A Helical Minibinder against a SWIM-Type Domain-Containing Protein from Caldisphaera

The target is a SWIM-type domain-containing protein from the archaeon Caldisphaera, and the sequence shown may be one domain of it. SWIM domains are generally zinc-binding modules.

Target sequence: MLSNSKENQKIYEINENSFIEIPSSWSKRVNEIGLSNRFILISKYPELWVYMGKHGDHLILSSKGSPLYCSCKGFRMQIEKRTYKGCSHTYALKIAIKSNRFRDLSGKITISDLNKIIEEIMEMDYSSYLREILVKHEIS

The site combines strands, helices and loops. Leu48, Leu59, Leu61, Leu68 and Tyr69 give it a greasy, partly aromatic floor, extended by Phe75 and Ile79 on a helix. Charged residues surround this floor: Arg76, Glu80, Lys64, Lys85, Lys94 and Glu123. Pro46, Leu114, Asn115, Ile118 and Met122 complete the surface.

The binder is a 90-residue minibinder, whose first two helices supply most of the contacts.

Starting binder: MVTLKDFKKTFKELMKFYKKMGLDKKLEKGEDKAEKALRTLILMVVYEITGDEKILKRIAKINKISEKKAKKIAKEFKKFREKLLKELEK

In silico complex, binder last:
């Protein structure tokens, strides 16, 4: 079911008292990503996340659970086109946080670990080191 | 609650900051402006977290600026980010 002639924001209920606002055309994808358990918190101060995607890992910066930007190509394209809608990953992070569908490595990794993860993602769009850390810790 | 309108404002303010610092002027022909801006913004967050001077060197190299200027910009980014966070808490 399509909305009227312009894309409308849609308030999406996660639970009885939690709502987010997303572009209506993205709601299915956003929900899938948000519940995928692919978000890893790697720092709390400030909040920095990795989304472990099938087509590449992305870094997401947030503040008090509110995403500010994402390193993915879709987000980058919105900057170039000055549309500023965000990307599915930034909206999905809100769902992941409110649904507690994420893994928390903040405080469990060293500064050296953090730097290596970020370097790998920025250079190769993938961090094998992050996956090694997740296996070693199992509980995170 | 963060709305789509607030997210668009946050985005625009982040890119305004990048331009205000003069970083968009150092692009080589063929460089992806948005990718360079995102890499720079992320690295400034990493520097804030780690204090690692290697991160400052990367910020400086990517943007073709001195490490001293990169450090000043990273400090200004922290102030900017804190102000933006205060606006989002409404």
């Amino acid at each position: 079911m399509l909305s009227n002639s312009k894309e409308n924001q849609k308030i999406y209920e996660i639970n009885e008292n939690s709502f987010i606002e997303i572009p209506s055309s993205w709601s299915k994808r956003v929900n899938e990503i948000g519940l995928s358990n692919r978000f890893i918190l790697i720092s709390k101060y400030p909040e920095l996340w990795v989304y472990m995607g099938k087509h590449g890992d992305h870094l997401i910066l947030s503040s008090k659970g509110s995403p500010l930007y994402c390193s993915c190509k879709g987000f980058r394209m919105q900057i170039e086109k000055r549309t500023y809608k965000g990307c599915s990953h930034t909206y999905a992070l809100k769902i992941a946080i409110k649904s507690n569908r994420f893994r928390d490595l903040s405080g469990k990794i060293t500064i050296s670990d953090l730097n290596k993860i970020i370097e790998e993602i920025m250079e190769m769009d993938y961090s094998s080191y992050l996956r090694e850390i997740l296996v070693k810790h199992e509980i995170s | 609650m963060v709305t789509l309108k607030d997210f668009k404002k946050t985005f625009k303010e982040l890119m305004k900051f990048y331009k205000k610092m003069g970083l968009d002027k150092k692009l080589e022909k063929g460089e992806d402006k948005a990718e360079k801006a995102l890499r720079t913004l992320i690295l400034m967050v990493v520097y804030e977290i780690t204090g690692d001077e290697k991160i400052l060197k990367r910020i400086a190299k990517i943007n073709k600026i001195s490490e001293k200027k990169a450090k000043k910009i990273a400090k200004e980014f922290k102030k900017f980010r804190e102000k933006l966070l205060k606006e989002l808490e409404k």

All structures and all binding outcomes described here were computed, and none was measured. Every mutation is in the binder, and each mutant was compared with the current lead, the best design up to that point.

1. The first mutant carried A34E, near the start of helix 2. The predicted effect of A34E was that binding became weaker. Ala34 had packed against the target's Arg76 and Ile79, whereas Glu34 could not be placed with confidence. A plausible reason is that a larger, negatively charged side chain suited this spot poorly, with the target's Glu80 nearby. The starting design remained the lead.

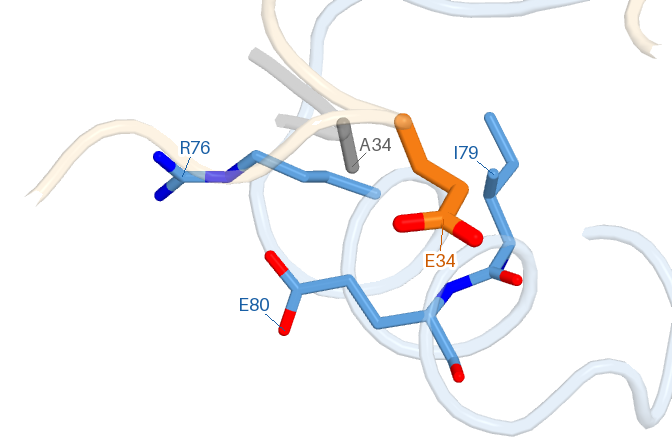
Close-up of A34E laid onto the earlier design's pose, with the old side chain in gray, the new one in orange and the target's Arg76, Ile79 and Glu80 in blue. Dashes in these pictures mark polar contacts in a single prediction; the discussion ignores those that don't recur across predictions.

2. The next mutant carried D32S, in the loop before helix 2. Engineered into the current lead, D32S was predicted to tighten binding to the target by a large margin. Asp32 had formed a salt bridge with the target's Arg76 but also sat close to Glu80, a like charge. Ser32 gave up the salt bridge and hydrogen-bonded to Glu80 instead. Relief of that repulsion probably outweighed the lost salt bridge. D32S became the current lead.

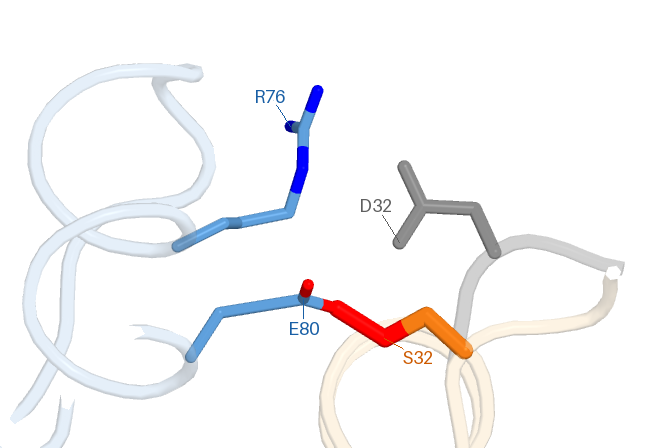
Close-up of D32S with the target's Arg76 and Glu80.

3. This mutant paired T50S, at the end of helix 2, with E89Y, near the end of helix 4. The predicted affinity of the double mutant, set against the current lead, came out far behind. Thr50 had packed on the target's Ile111, and Ser50 made only marginal contact there. Glu89 had paired with Lys64, while Tyr89 lay against Ser66 and Leu68. Losing the opposite-charge pairing may have hurt, but the two mutations could not be separated here. The lead was unchanged.

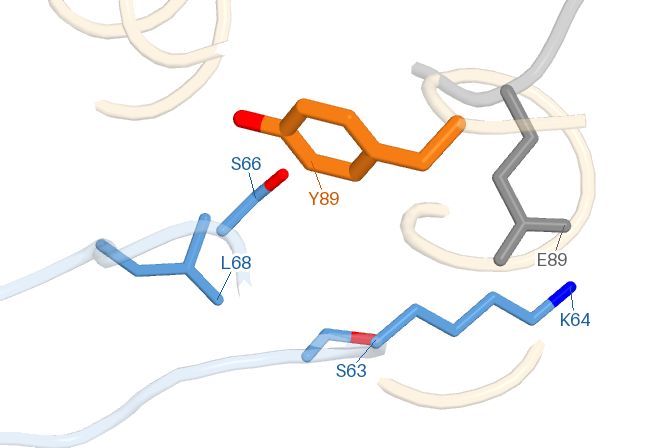
Close-up of E89Y with the target's Ser63, Lys64, Ser66 and Leu68.

4. The mutation here was L38I, in the middle of helix 2. Predicted affinity class for L38I: heavily compromised. Leu38 had packed on the target's Tyr69 and Arg76. Ile38 kept Arg76 and reached Ser71, Phe75 and Ile79, but lost Tyr69. The contact list grew, so number alone does not explain the fall; the different shape of isoleucine may have fitted less well beside the tyrosine ring. The D32S design stayed in the lead.

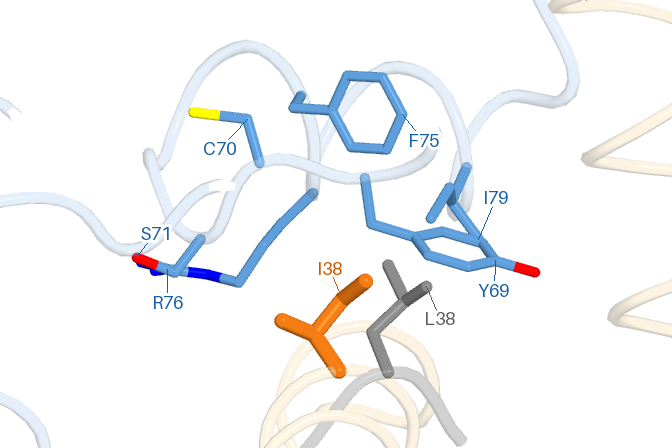
Close-up of L38I with the target's Tyr69, Ser71, Phe75, Arg76 and Ile79.

5. K33E reversed a charge at the start of helix 2. Following K33E, the modelled binder–target complex showed severely impaired binding. Neither Lys33 nor Glu33 held a steady contact with the target. Changes appeared on helix 1, where Phe7 left Leu68 and Lys85 for Pro67, and Thr10 picked up Leu68. These small rearrangements do not explain so large a predicted loss. The mutation was not kept.

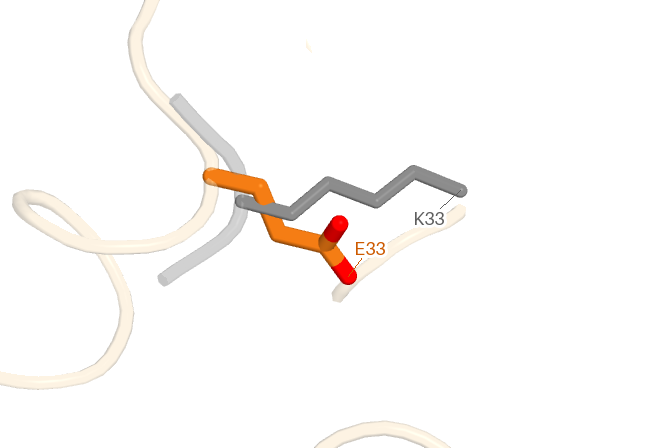
Close-up of K33E, where no target residue lies close enough to be drawn.

6. A34G returned to position 34, this time removing the side chain's methyl group. The predicted effect of A34G was that binding became weaker. Ala34 had packed on the target's Ile79 and Glu80; Gly34 kept only a backbone hydrogen bond to Glu80. Helix 1 gained contacts with Leu68, Phe75 and Tyr69, though Phe7 lost Lys85. The missing methyl may account for the decline. Ala34 was retained.

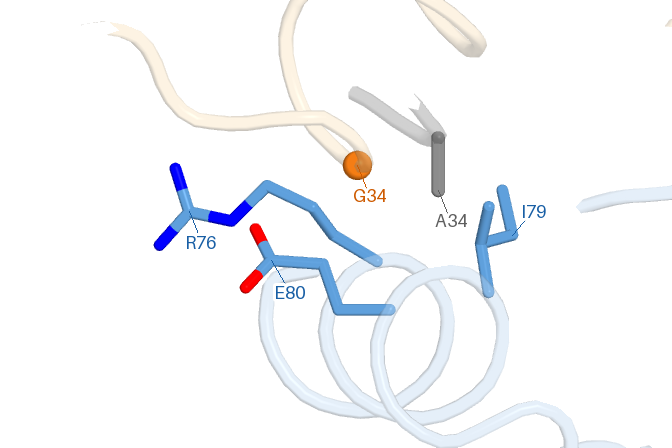
Close-up of A34G with the target's Arg76, Ile79 and Glu80.

7. This mutant joined F7L, on helix 1, to S32G, in the loop before helix 2. Engineered into the current lead, the pair was predicted to loosen binding to the target greatly. Phe7 had packed on the target's Leu68, Phe75, Lys85, Gly86 and Thr90; Leu7 only grazed Pro67, Tyr84 and Lys85. Gly32 lost the hydrogen bond to Glu80. Reduced aromatic surface and a missing hydroxyl are both plausible causes, with their shares unknown. Neither mutation was carried forward.

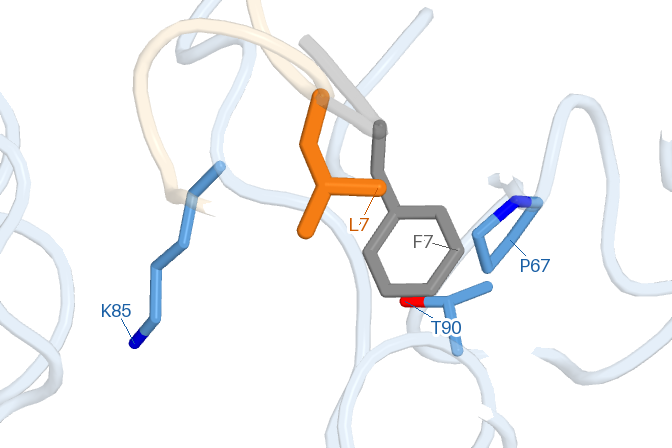
Close-up of F7L, the old binder laid onto the new pose, with the target's Pro67, Lys85 and Thr90.

8. Here V2P, near the N-terminus, accompanied D52W, in the loop after helix 2. The predicted affinity of the V2P/D52W variant, set against the current lead, came out far behind. Pro2 kept Ser66 of the target, added Pro67 and gained a backbone hydrogen bond to Lys94. Trp52 still packed on Asn115 but lost the hydrogen bond Asp52 had made. That lost polar contact is a possible reason, though the mutations were not tested apart. The lead stood.

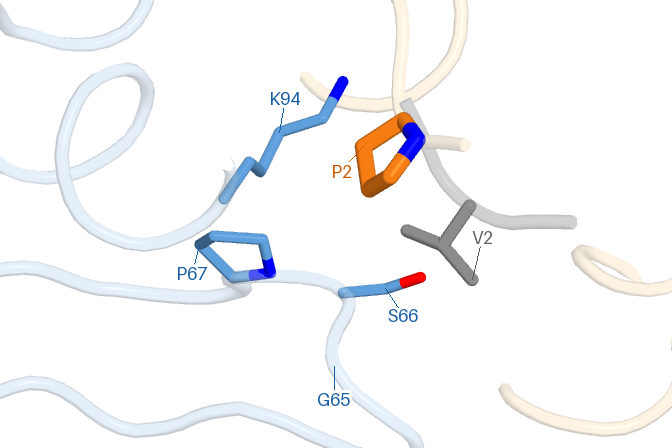
Close-up of V2P, the old binder laid onto the new pose, with the target's Ser66, Pro67 and Lys94.

9. E89Y was now made alone. Predicted affinity class for E89Y: compromised. Glu89 had both packed on the target's Lys64 and formed a salt bridge with it; Tyr89 packed on Ser66 instead, and Phe7 lost Lys85. The aromatic ring probably could not replace the charge pairing. By itself this mutation had a smaller predicted cost than it had alongside T50S, so the serine may have added to the earlier loss. Glu89 stayed.

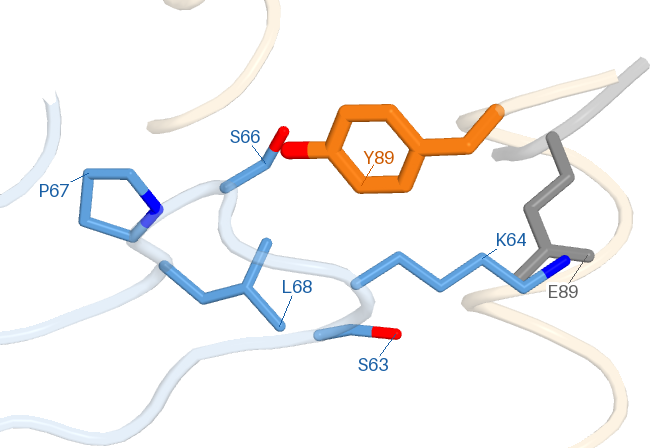
Close-up of E89Y as a single mutation, with the target's Ser63, Lys64, Ser66 and Pro67.

10. L38I came back in company with K8E, on helix 1. Following K8E and L38I, the modelled binder–target complex showed impaired binding. Glu8 packed on the target's Tyr84 just as Lys8 had. Ile38 again lost Tyr69 while touching Phe75, Arg76 and Ile79, which fits the idea that isoleucine sits poorly there. The predicted fall was smaller than for L38I alone, so K8E may have offset part of it, although the contacts do not show how. The lead was unchanged.

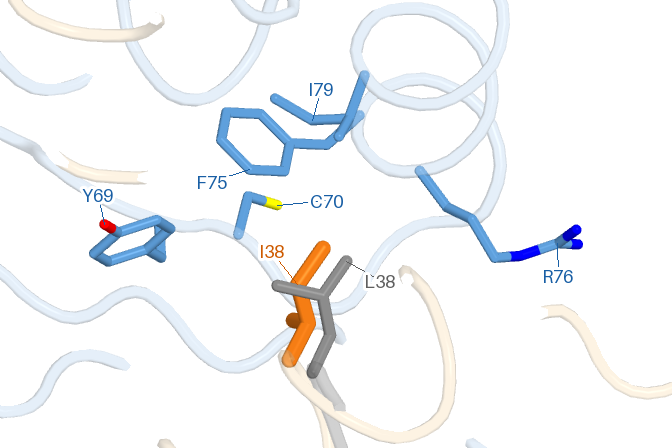
Close-up of L38I, from the mutant also carrying K8E, with the target's Tyr69, Phe75, Arg76 and Ile79.

11. M1W, at the N-terminus, was combined with V46I, on helix 2. The predicted effect of M1W and V46I together was that binding became much weaker. Met1 had no steady contact, and Trp1 only brushed the target's Ile20, Ser66 and Lys94. Ile46 still packed on Ile118, as Val46 had. Nearby, Val45 and Glu48 both lost Pro46, which may have contributed, but neither mutation can be singled out. Neither was kept.

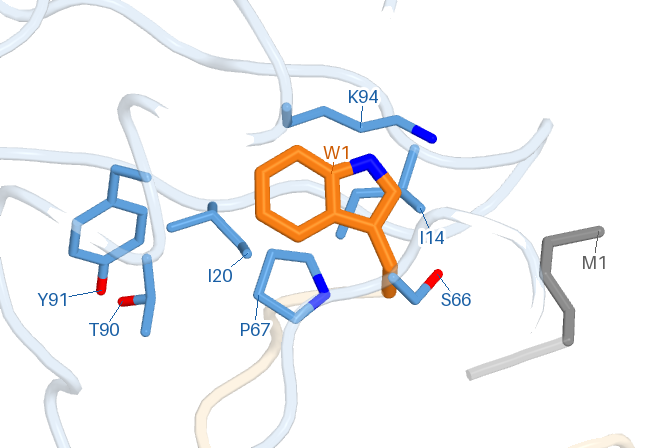
Close-up of M1W, the old binder laid onto the new pose, with the target's Ile20, Ser66 and Lys94.

12. I42V and I49E both altered helix 2. Engineered into the current lead, they were predicted to loosen binding to the target greatly. Ile42 had packed on the target's Leu59, Tyr69 and Met122, and Ile49 on Pro46, Leu48 and Leu114. Neither replacement could be placed confidently. A charged glutamate among greasy neighbors is a likely problem, but the contribution of I42V remains unknown. The lead stayed as it was.

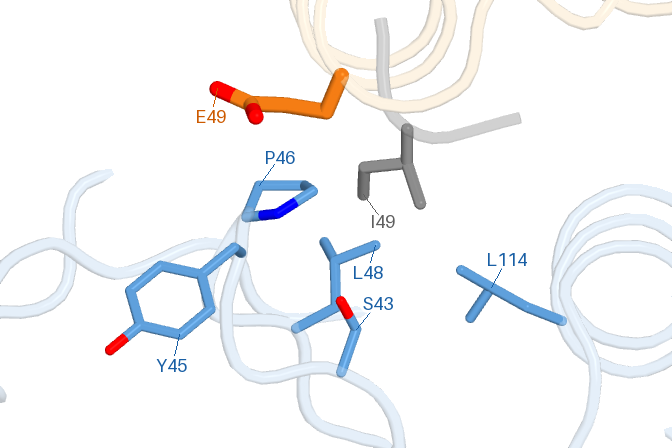
Close-up of I49E with the target's Ser43, Pro46, Leu48 and Leu114.

13. I42F placed an aromatic ring at position 42 of helix 2. The predicted affinity of the I42F variant, set against the current lead, came out ahead. Ile42 had touched the target's Leu59, Tyr69 and Met122. Phe42 gave up Met122 but packed on Leu48, Leu59, Ile60, Leu61, Tyr69, Cys70 and Ser71. The larger nonpolar surface probably suited this greasy floor. I42F joined D32S in the current lead.

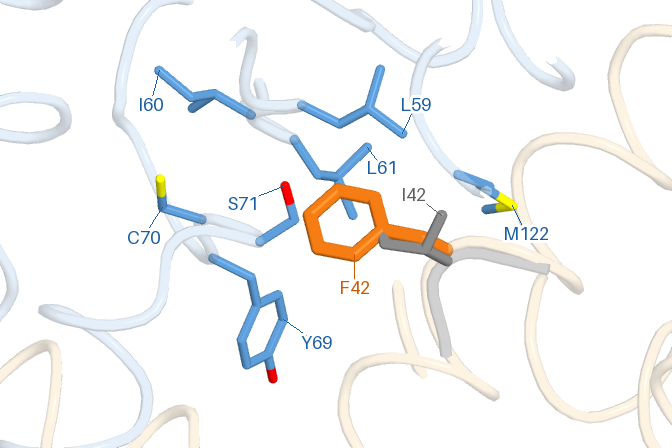
Close-up of I42F with the target's Leu59, Ile60, Leu61, Tyr69, Cys70, Ser71 and Met122.

14. F11L replaced an aromatic residue on helix 1. Predicted affinity class for F11L: essentially unaltered. Phe11 had packed on the target's Ile79 and Tyr84; Leu11 kept Tyr84 and exchanged Ile79 for Phe75. Elsewhere, Arg39 gained a hydrogen bond to the backbone of Met122, and Leu85 reached Leu68. Leucine's remaining nonpolar surface was apparently enough. With no predicted gain, Phe11 was retained.

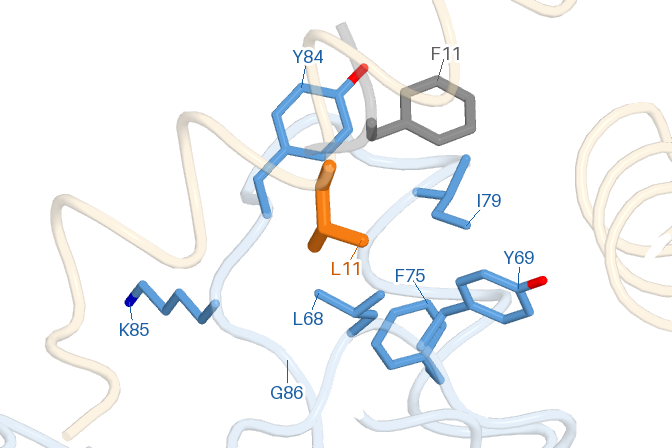
Close-up of F11L with the target's Phe75, Ile79 and Tyr84.

15. L14F enlarged a side chain further along helix 1. Following L14F, the modelled binder–target complex showed essentially unchanged binding. Leu14 had packed on the target's Tyr69, which Phe14 scarcely met. Phe11 gained Tyr69 and Val45 gained Pro46, while Val2 lost Lys94. The gains may have balanced the losses. Leu14 stayed in the lead.

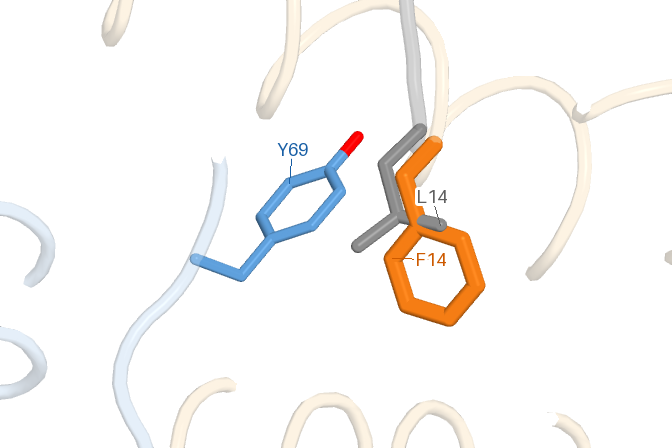
Close-up of L14F with the target's Tyr69.

16. F42M and L43W changed adjacent residues on helix 2. The predicted effect of F42M and L43W together was that binding became much weaker. Met42 kept the target's Leu48, Leu59 and Tyr69 and touched Met122, but lost Ile60, Leu61, Cys70 and Ser71. Trp43 still packed on Met122. The binder's whole pose shifted, disturbing helix 1 contacts as well. Loss of the aromatic ring at 42 may have mattered, but the bulky Trp43 could equally be responsible. The lead was unchanged.

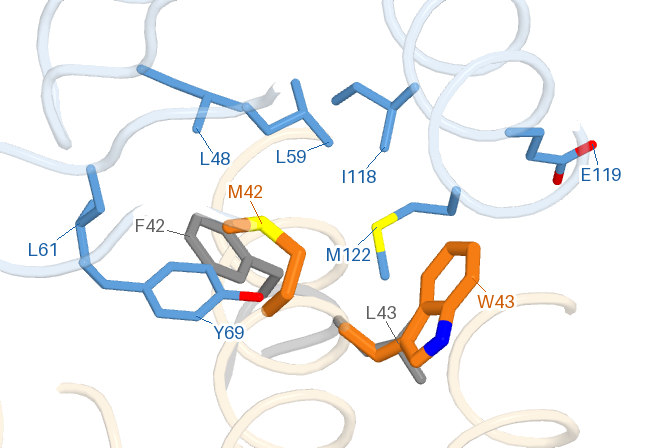
Close-up of F42M and L43W with the target's Leu48, Leu59, Leu61, Tyr69 and Met122.

17. T10I, on helix 1, was paired with A37M, on helix 2. Engineered into the current lead, the pair was predicted to tighten binding to the target. Thr10 had packed on the target's Tyr69 and made a backbone hydrogen bond to it; Ile10 packed on Leu68 instead. Position 37 had no steady contact before or after. Arg39 regained Met122, though Phe42 lost Leu61. A greasier residue facing Leu68 may have helped, but the contribution of A37M was not isolated. Both mutations entered the current lead.

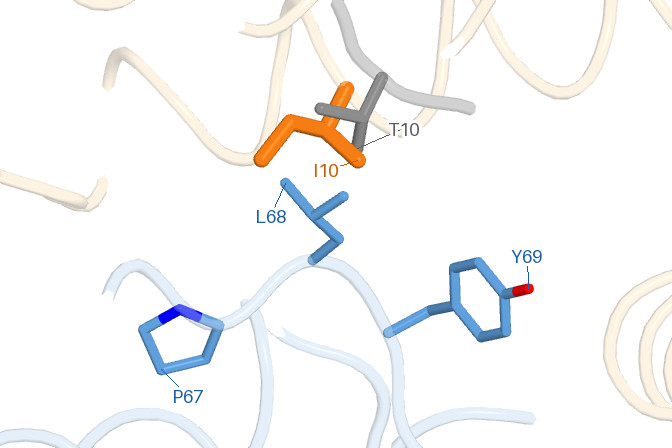
Close-up of T10I with the target's Pro67, Leu68 and Tyr69.

18. L4F, on helix 1, was joined with I49S, on helix 2. The predicted affinity of the L4F/I49S variant, set against the current lead, came out behind. Phe4 kept the target's Lys85 and added Pro23 and Tyr91. Ile49 had packed on Ser43, Pro46, Leu48 and Leu114; Ser49 retained only Ser43, through a hydrogen bond. The small, polar serine probably left greasy surface uncovered, although the pair was not separated. Neither mutation was kept.

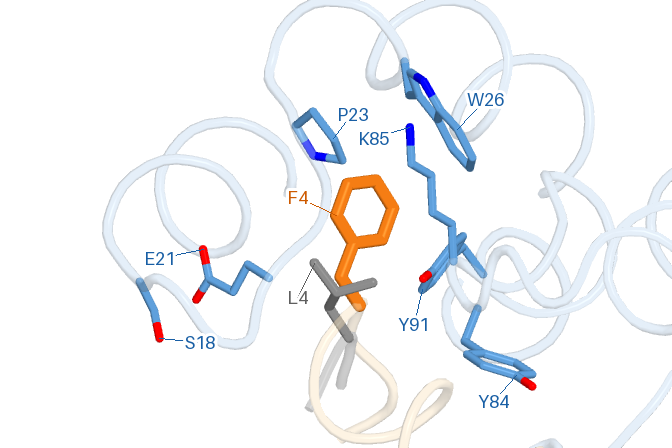
Close-up of L4F with the target's Pro23, Lys85 and Tyr91.

19. V45F put a large ring on helix 2. Predicted affinity class for V45F: heavily compromised. Val45 had packed on the target's Leu61, while Phe45 had no confidently modelled position. The extra bulk may not have fitted, even though a phenylalanine was already in place at nearby position 42. Val45 was retained.

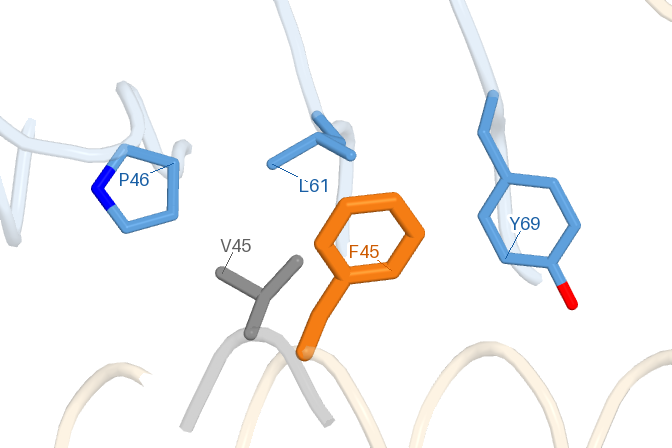
Close-up of V45F with the target's Pro46, Leu61 and Tyr69.

The overall best was therefore the design carrying D32S, I42F, T10I and A37M, predicted to bind far better than the starting binder.

Final binder: MVTLKDFKKIFKELMKFYKKMGLDKKLEKGESKAEKMLRTLFLMVVYEITGDEKILKRIAKINKISEKKAKKIAKEFKKFREKLLKELEK

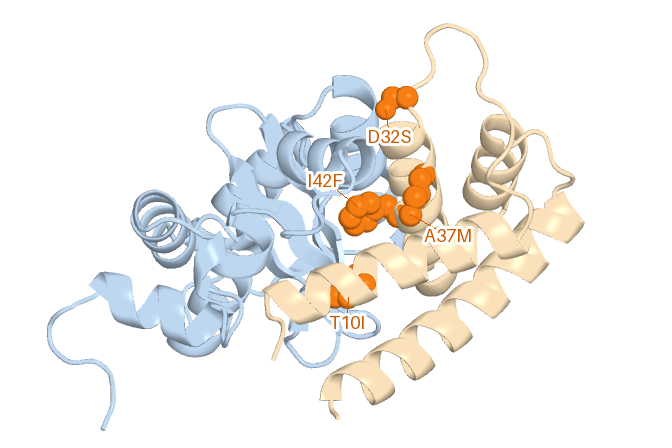
The whole final complex, with the target in pale blue, the binder in pale orange and the side chains that differ from the start as orange spheres.

Taken together, the predictions favor a binder whose helix 2 covers the target's greasy floor. Position 42 favors phenylalanine over isoleucine, against Leu48, Leu59 and Tyr69. Position 38 favors leucine over isoleucine, position 45 valine over phenylalanine, and position 34 alanine over both glycine and glutamate. Position 49 appears to need a nonpolar side chain near Pro46, Leu48 and Leu114, though its serine and glutamate variants were each tested alongside another mutation.

On helix 1, Phe7 probably matters for its broad packing around Phe75 and Lys85, though its leucine variant also carried S32G. Phenylalanine and leucine were predicted to serve about equally at positions 11 and 14. Isoleucine at 10 is promising, but its benefit is not separated from that of Met37.

Near the charged rim, the predictions favor uncharged, hydrogen-bonding serine over aspartate at 32 beside Glu80, and glutamate rather than tyrosine at 89 near Lys64. Lys33 is best left alone, for reasons the contacts do not reveal. The chief things to avoid are negative charge close to Glu80, charged or small polar groups over the greasy floor, and added bulk where the fit is already close.